Interviewer: What surface does this nanobody cover on its target, a DUF971 domain-containing protein from Chloroflexota?

Designer: It spans a helical stretch and a neighbouring patch of strands and loops. The structures and outcomes here are all computed, with no measured affinity behind them.

Interviewer: The target sequence is MTTDQKQTPLDIAIDLKQSEVRIKWQDGHTSVYALDFLRKNCPCALCEEERKKAEATPMYVMSPDLANALGELDPSRPAEKVGQYALQFFWTDGHRSGIYTYAYLRQLG

The starting binder is QVQLQESGGGLVQPGGSLRLSCAASGSVSGIIETGWYRQPPGKQREWVATILLDGRINYADSVKGRFAISRDNAKNTVYLQMNDLKPEDTAVYYCNAKTEYSSSWGQGTQVTVSS

The two are predicted to dock like this:
Amino acid sequence: MTTDQKQTPLDIAIDLKQSEVRIKWQDGHTSVYALDFLRKNCPCALCEEERKKAEATPMYVMSPDLANALGELDPSRPAEKVGQYALQFFWTDGHRSGIYTYAYLRQLG
Amino acid sequence: QVQLQESGGGLVQPGGSLRLSCAASGSVSGIIETGWYRQPPGKQREWVATILLDGRINYADSVKGRFAISRDNAKNTVYLQMNDLKPEDTAVYYCNAKTEYSSSWGQGTQVTVSS
């Protein structure tokens, strides 16, 4: 069940050449996400913990994997829909967890 | 709010098996992903396996073929069956459950693989 027309995608385009994802939402808004931005904002538990530590602790040094993430997707299988509620992206840096719900994606932009 | 309780850790010899449990309580209907993570001595916490709301399962390469994640929705419990255990599997194992906006961690359960 869709919770809100603001979080219901009508069209999802992955542009590997421009390194971006575009989503047109049912409420008429269009979101454009750079791939490196999406990678650095991966919602998986480990990435979320890294960001929380960096926010909470001024001297915290973020892990090299997250700090230097380039946001490159597997060109043969860049992403898949997860049910009716999310996308999974397949990053070439070996990071394969992280489920981007449409609610989260709308929150991001 | 989701609360998680891991159990099933212990000391086992190489080649042995253990089954970990992660029982969830609280606002469990909002969970969209449950996963197992581990922290080996002196190392960063690392991902092990995930089961998604739609039933999709993913494993880290280091455990694929040896570990199996499963879920019992009636008991709000996720399991990690660990077979053919190796000394490098020694770690504190943590369960994590995610909702749309947040996640919760369990307290962890120690798994030690040693002769």

Numbering runs sequentially along each chain, without an antibody scheme. Each trial edits the best design so far, the parent. What comes of binder Leu52 to Met with Arg56 to Trp, in CDR2?

Designer: The pair is far superior by the score and becomes the parent. Arg56 makes a salt bridge to target Glu80 and hydrogen bonds to Gln88 and the Lys81 backbone; tryptophan instead lies against Val82, Gln88 and Ile99. Met52 keeps leucine's contact with target Ile99 and trades Val82 for Tyr85. Covering this largely nonpolar patch probably pays, though the edits share the credit.

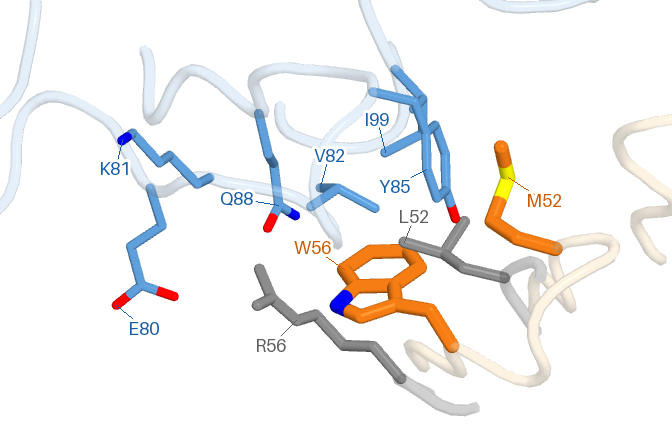
Binder Leu52 to Met and Arg56 to Trp near target Glu80, Val82, Tyr85, Gln88 and Ile99, with old side chains gray, new ones orange and target residues blue. Here and below, any dashes link polar atoms that lie close in one sampled model; the text counts only contacts that most of the models share.

Interviewer: And binder Asn58 to Asp in CDR2, with Ser103 to Trp in CDR3?

Designer: They come out far ahead in the prediction, and both carry forward. Where asparagine only grazes target Gln88 and Arg96, Asp58 hydrogen bonds to the first and pairs its charge with the second. Trp103 replaces serine's hydrogen bond to target Glu48 with one to the Pro43 backbone, and covers Cys44, Ala45 and Glu48.

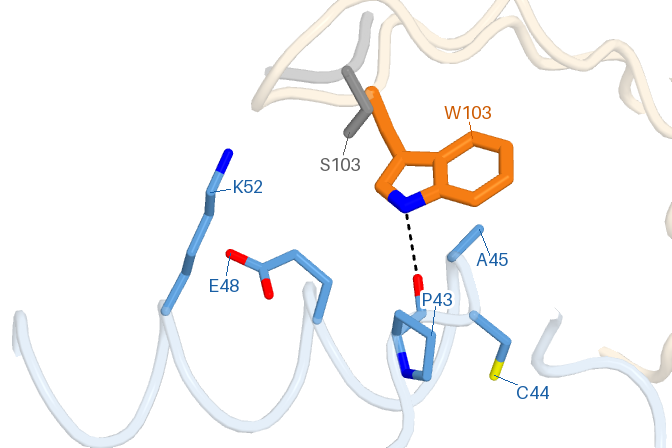
Binder Ser103 to Trp beside target Pro43, Cys44, Ala45 and Glu48.

Interviewer: What about binder Asp54 to Thr in CDR2, with Tyr101 to Gly in CDR3?

Designer: That is predicted to be neutral, so the parent stays. Threonine rests against target Tyr85 and hydrogen bonds to it just as aspartate does, suggesting the charge is dispensable. Position 101 hardly meets the target either way.

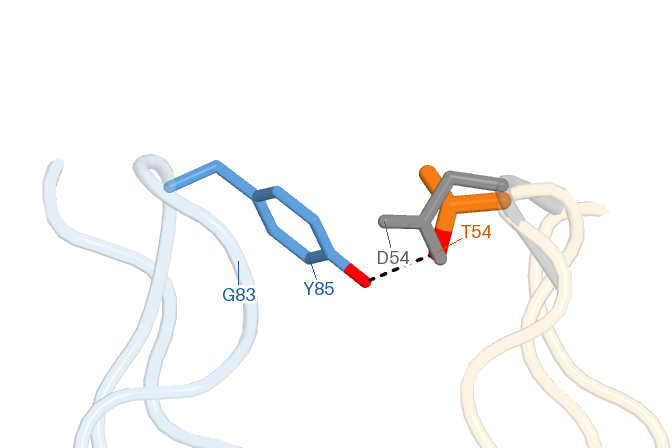
Binder Asp54 to Thr beside target Gly83 and Tyr85.

Interviewer: Binder Met52 to Phe, with Lys98 to Leu in CDR3?

Designer: This is a much poorer predicted binder. Phenylalanine keeps target Tyr85 and Ile99 and adds Val82, while Leu98 loses lysine's faint touch on target Pro43. Those contacts don't explain the drop.

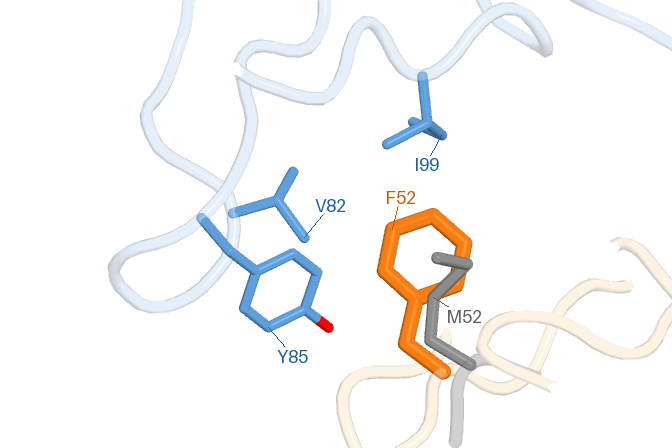
Binder Met52 to Phe among target Val82, Tyr85 and Ile99.

Interviewer: How does binder Lys98 to Glu fare alone?

Designer: It falls far behind in the prediction, with no reliable placement on the target. Lys98 only brushes target Pro43 in the parent, but forms a salt bridge with Glu48 in the starting design, so positive charge may suit this neighbourhood.

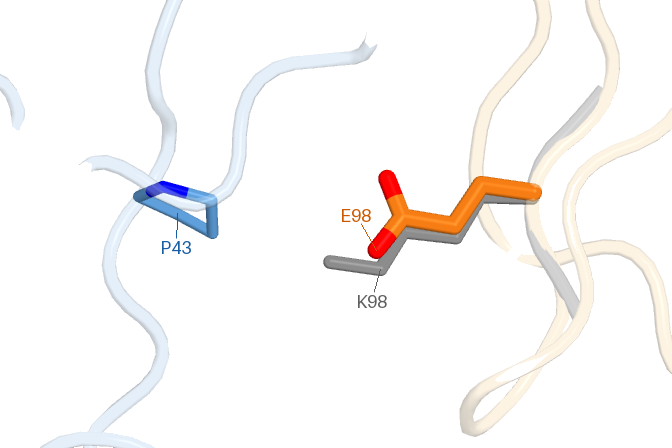
Binder Lys98 to Glu, laid onto the parent's pose near target Pro43.

Interviewer: Take binder Asp54 to Gly with Asp58 to Thr.

Designer: The result is far inferior by the score. Glycine has no side chain to hold target Tyr85. Threonine keeps the hydrogen bond to target Gln88 but loses the Arg96 salt bridge. Binder Trp56 also slips off Gln88 and Ile99, so the disturbance seems to spread through CDR2.

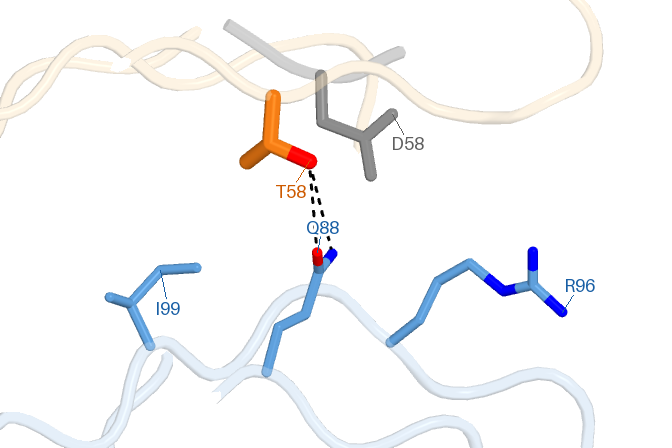
Binder Asp58 to Thr near target Gln88, Arg96 and Ile99.

Interviewer: What happens with binder Trp56 to Arg and Trp103 to Ser?

Designer: These reversions are predicted to be strongly deleterious. Arg56 regains target Glu80 and hydrogen bonds to Gln88, but gives up Val82 and Ile99 and approaches the like-charged Arg77. Ser103 offers just its hydrogen bond to target Glu48. Polar contacts apparently fail to replace the lost packing.

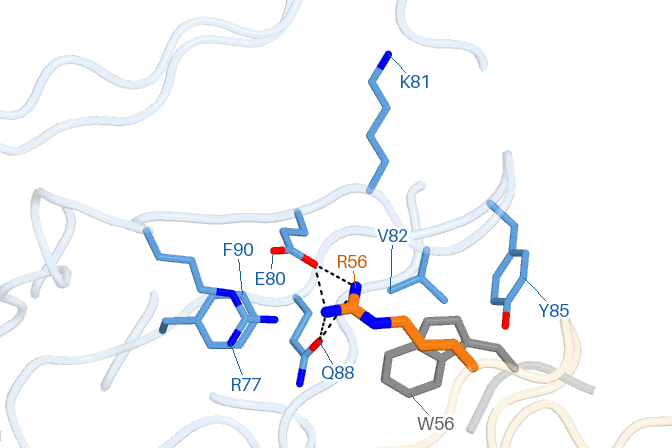
Binder Trp56 to Arg near target Arg77, Glu80, Val82 and Gln88.

Interviewer: And binder Asn96 to Lys with Ser102 to Asn, in CDR3?

Designer: They come out far behind, and the prediction finds no dependable arrangement. In the parent, Asn96 skims target Ala45 and Ser102 skims target Lys52. A long, charged side chain may fit poorly by Ala45, but neither edit is isolated.

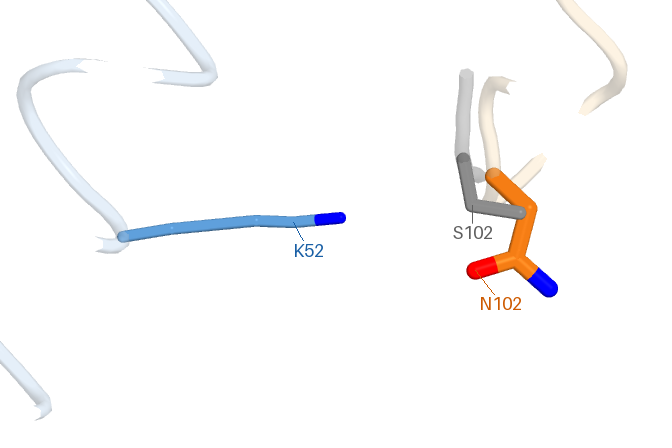
Binder Ser102 to Asn, laid onto the parent's pose near target Lys52.

Interviewer: What does binder Trp103 to Asp do?

Designer: The score is about level, and the parent is kept. Aspartate loses the hydrogen bond to target Pro43 and makes only glancing contact with Ala45 and Glu48, while binder Asn96 settles against Ala45. So Trp103 looks replaceable despite its broad contact, which hints that Asp58 matters more in their joint gain.

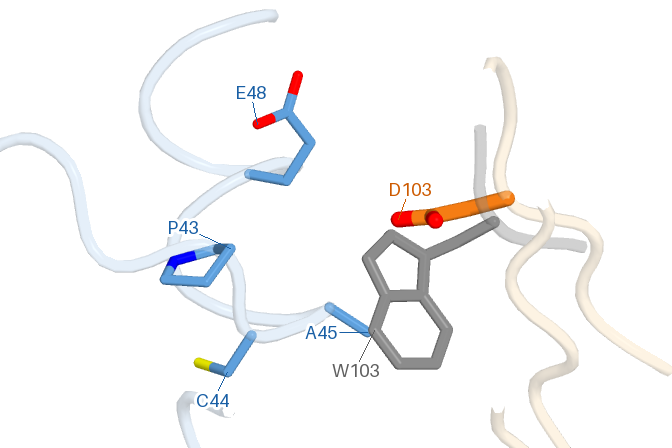
Binder Trp103 to Asp beside target Pro43, Cys44, Ala45 and Glu48.

Interviewer: And binder Trp56 to Ser?

Designer: It makes a far poorer predicted binder, whose position on the target is uncertain. Serine is presumably too small to span target Val82, Gln88 and Ile99 as the tryptophan ring does.

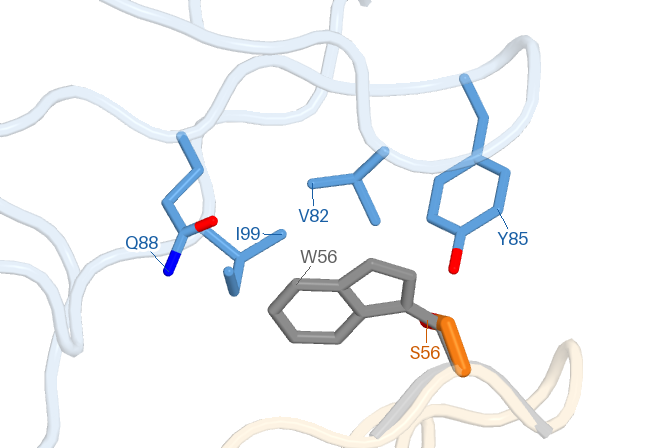
Binder Trp56 to Ser, laid onto the parent's pose near target Val82, Gln88 and Ile99.

Interviewer: How about binder Asp54 to Arg?

Designer: By the score it is greatly inferior, and no convincing complex emerges. Aspartate and threonine both hydrogen bond to target Tyr85 at short reach; arginine may be too long for that, and brings a positive charge.

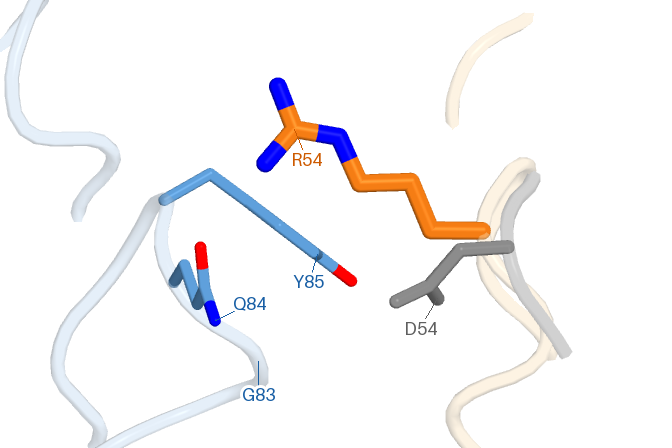
Binder Asp54 to Arg, laid onto the parent's pose near target Gly83, Gln84 and Tyr85.

Interviewer: Binder Trp56 to Arg by itself?

Designer: The prediction puts it far behind, without a trustworthy pose. Binder Trp103 is still present, so giving up the ring on target Val82, Gln88 and Ile99 appears costly in itself.

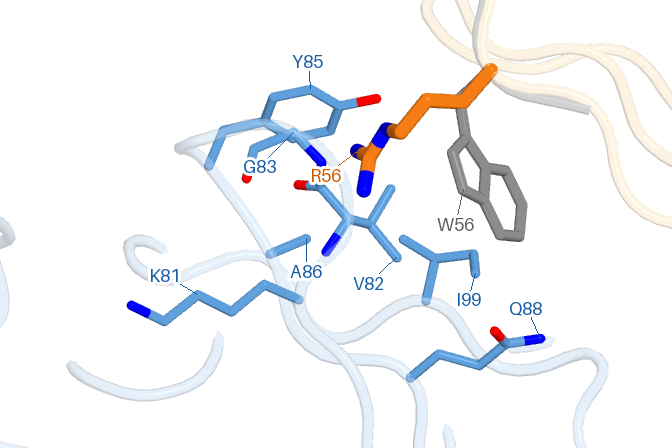
Binder Trp56 to Arg, laid onto the parent's pose near target Val82, Gln88 and Ile99.

Interviewer: What of binder Asp58 to Tyr with Trp103 to Leu?

Designer: The pair is predicted to be highly deleterious, leaving the docking unresolved. Tyrosine cannot supply aspartate's salt bridge to target Arg96. Since position 103 tolerates aspartate, I suspect position 58, though leucine could contribute.

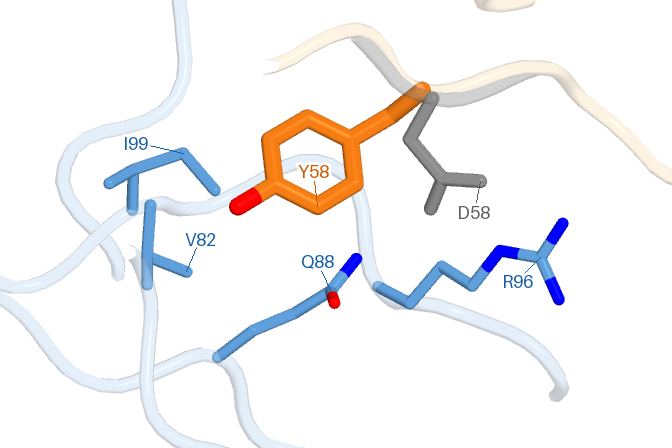
Binder Asp58 to Tyr, laid onto the parent's pose near target Gln88 and Arg96.

Interviewer: Binder Asp58 to Val with Lys98 to Thr?

Designer: That gives a much poorer predicted binder with no settled pose. Valine can neither hydrogen bond to target Gln88 nor pair with Arg96, and threonine removes the positive charge near target Pro43. Either could be responsible.

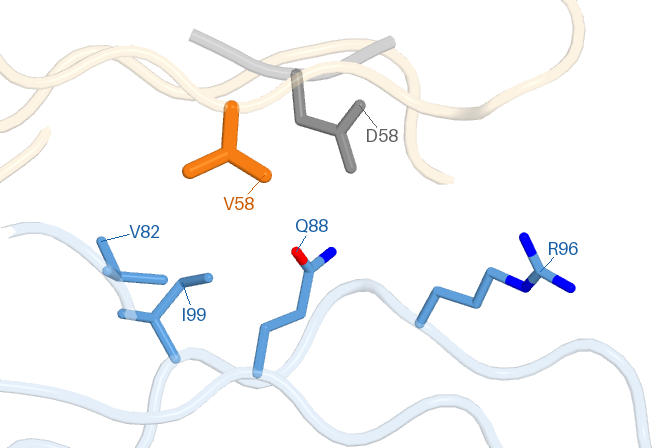
Binder Asp58 to Val near target Gln88 and Arg96.

Interviewer: And binder Asp54 to Glu with Asp58 to Trp?

Designer: They are far inferior by the score, and the binding geometry is unclear. Glutamate keeps the charge but may overreach target Tyr85, while tryptophan puts neutral bulk where aspartate meets target Gln88 and Arg96.

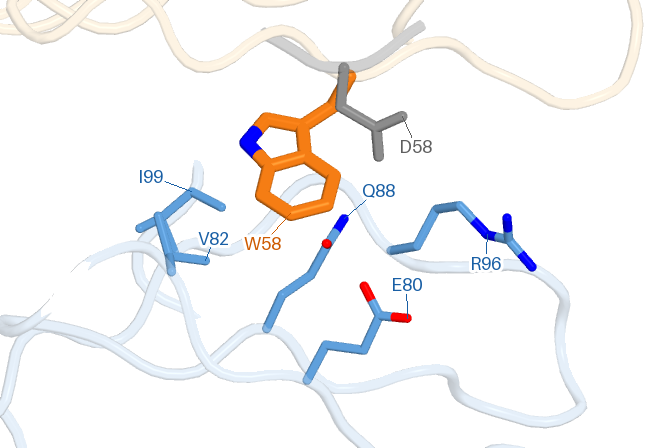
Binder Asp58 to Trp near target Val82, Gln88, Arg96 and Ile99.

Interviewer: What follows from binder Asn96 to Val?

Designer: It is a better predicted binder and becomes the parent. Valine sits against target Ala45, which asparagine scarcely reaches, and the binder's framework Tyr37 gains a hydrogen bond to that alanine's backbone. A compact nonpolar side chain plausibly suits the alanine's methyl group.

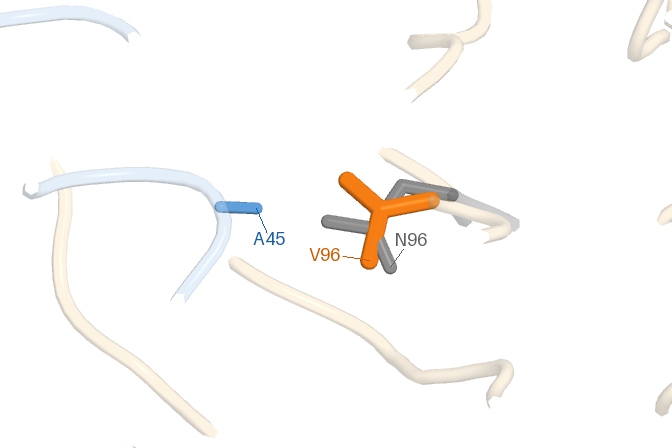
Binder Asn96 to Val beside target Ala45.

Interviewer: Binder Met52 to Tyr with Asp58 to Gln?

Designer: This pair comes out far behind in the prediction. Tyr52 keeps target Ile99 but exchanges Tyr85 for Val82. Gln58 leans on target Gln88 without aspartate's hydrogen bond or its salt bridge to Arg96. Binder Trp56 loses Gln88 and Ile99 too, perhaps crowded by its larger neighbours.

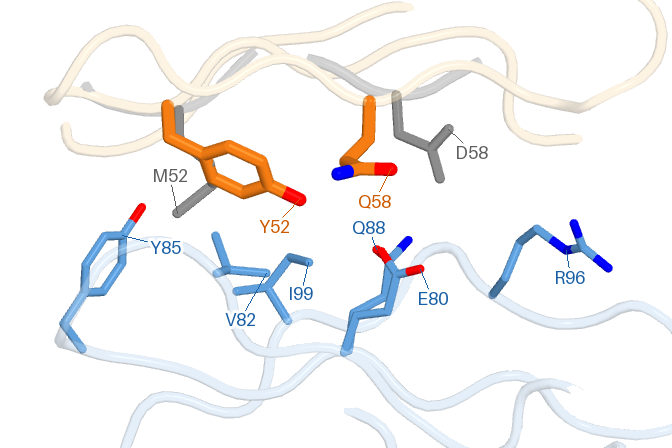
Binder Met52 to Tyr and Asp58 to Gln near target Val82, Tyr85, Gln88, Arg96 and Ile99.

Interviewer: And binder Trp56 to Arg, now with Val96 present?

Designer: It is inferior by the score, so the parent stands. Arginine touches target Val82, forms a salt bridge with Glu80 and hydrogen bonds to Gln88 and the Lys81 backbone. Yet it leaves Ile99 and sits near the positive Arg77, which probably outweighs those bonds.

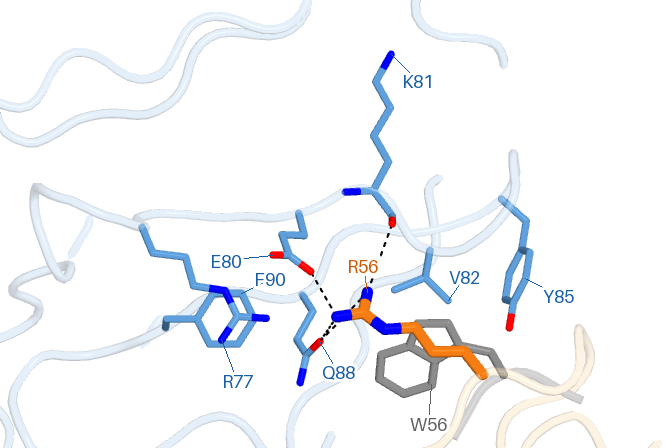
Binder Trp56 to Arg near target Arg77, Glu80, Lys81, Val82 and Gln88.

Interviewer: Which design is best overall?

Designer: The one carrying binder Met52, Trp56, Asp58, Val96 and Trp103. It is far superior to the start by the score, with a confidently predicted interface.

Its sequence is QVQLQESGGGLVQPGGSLRLSCAASGSVSGIIETGWYRQPPGKQREWVATIMLDGWIDYADSVKGRFAISRDNAKNTVYLQMNDLKPEDTAVYYCVAKTEYSWSWGQGTQVTVSS

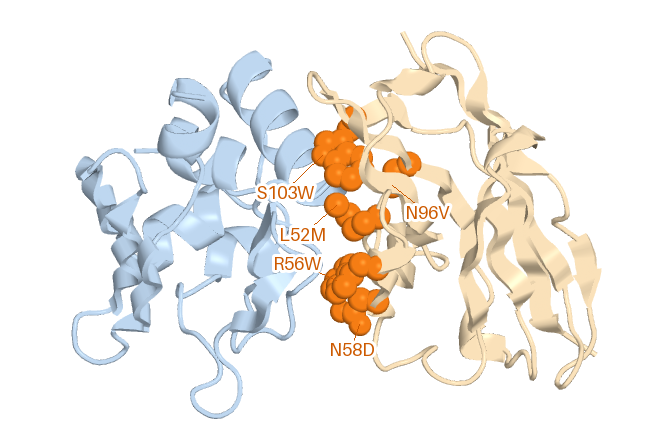
The whole final complex, with the target pale blue, the binder pale orange and side chains that differ from the start as orange spheres.

Interviewer: So what does this target want from a binder?

Designer: In CDR2, the predictions favor tryptophan at 56 over target Val82, Gln88 and Ile99, and a short polar residue, aspartate or threonine, at 54 against Tyr85. They also favor aspartate at 58 facing target Gln88 and Arg96, and methionine at 52 on Tyr85 and Ile99, although edits at those positions always come paired.

In CDR3, they favor valine at 96 against target Ala45 and keeping Lys98, while 103 accepts tryptophan or aspartate. The binder's framework completes the interface, with Tyr37, Arg45 and Trp105 on the target helix, and Trp47 and Asp61 at target Arg96.

The edits to avoid are arginine or serine at binder position 56, arginine at 54 and glutamate at 98. Removing the charge at 58 or placing an aromatic ring at 52 also looks unfavorable, on less direct evidence.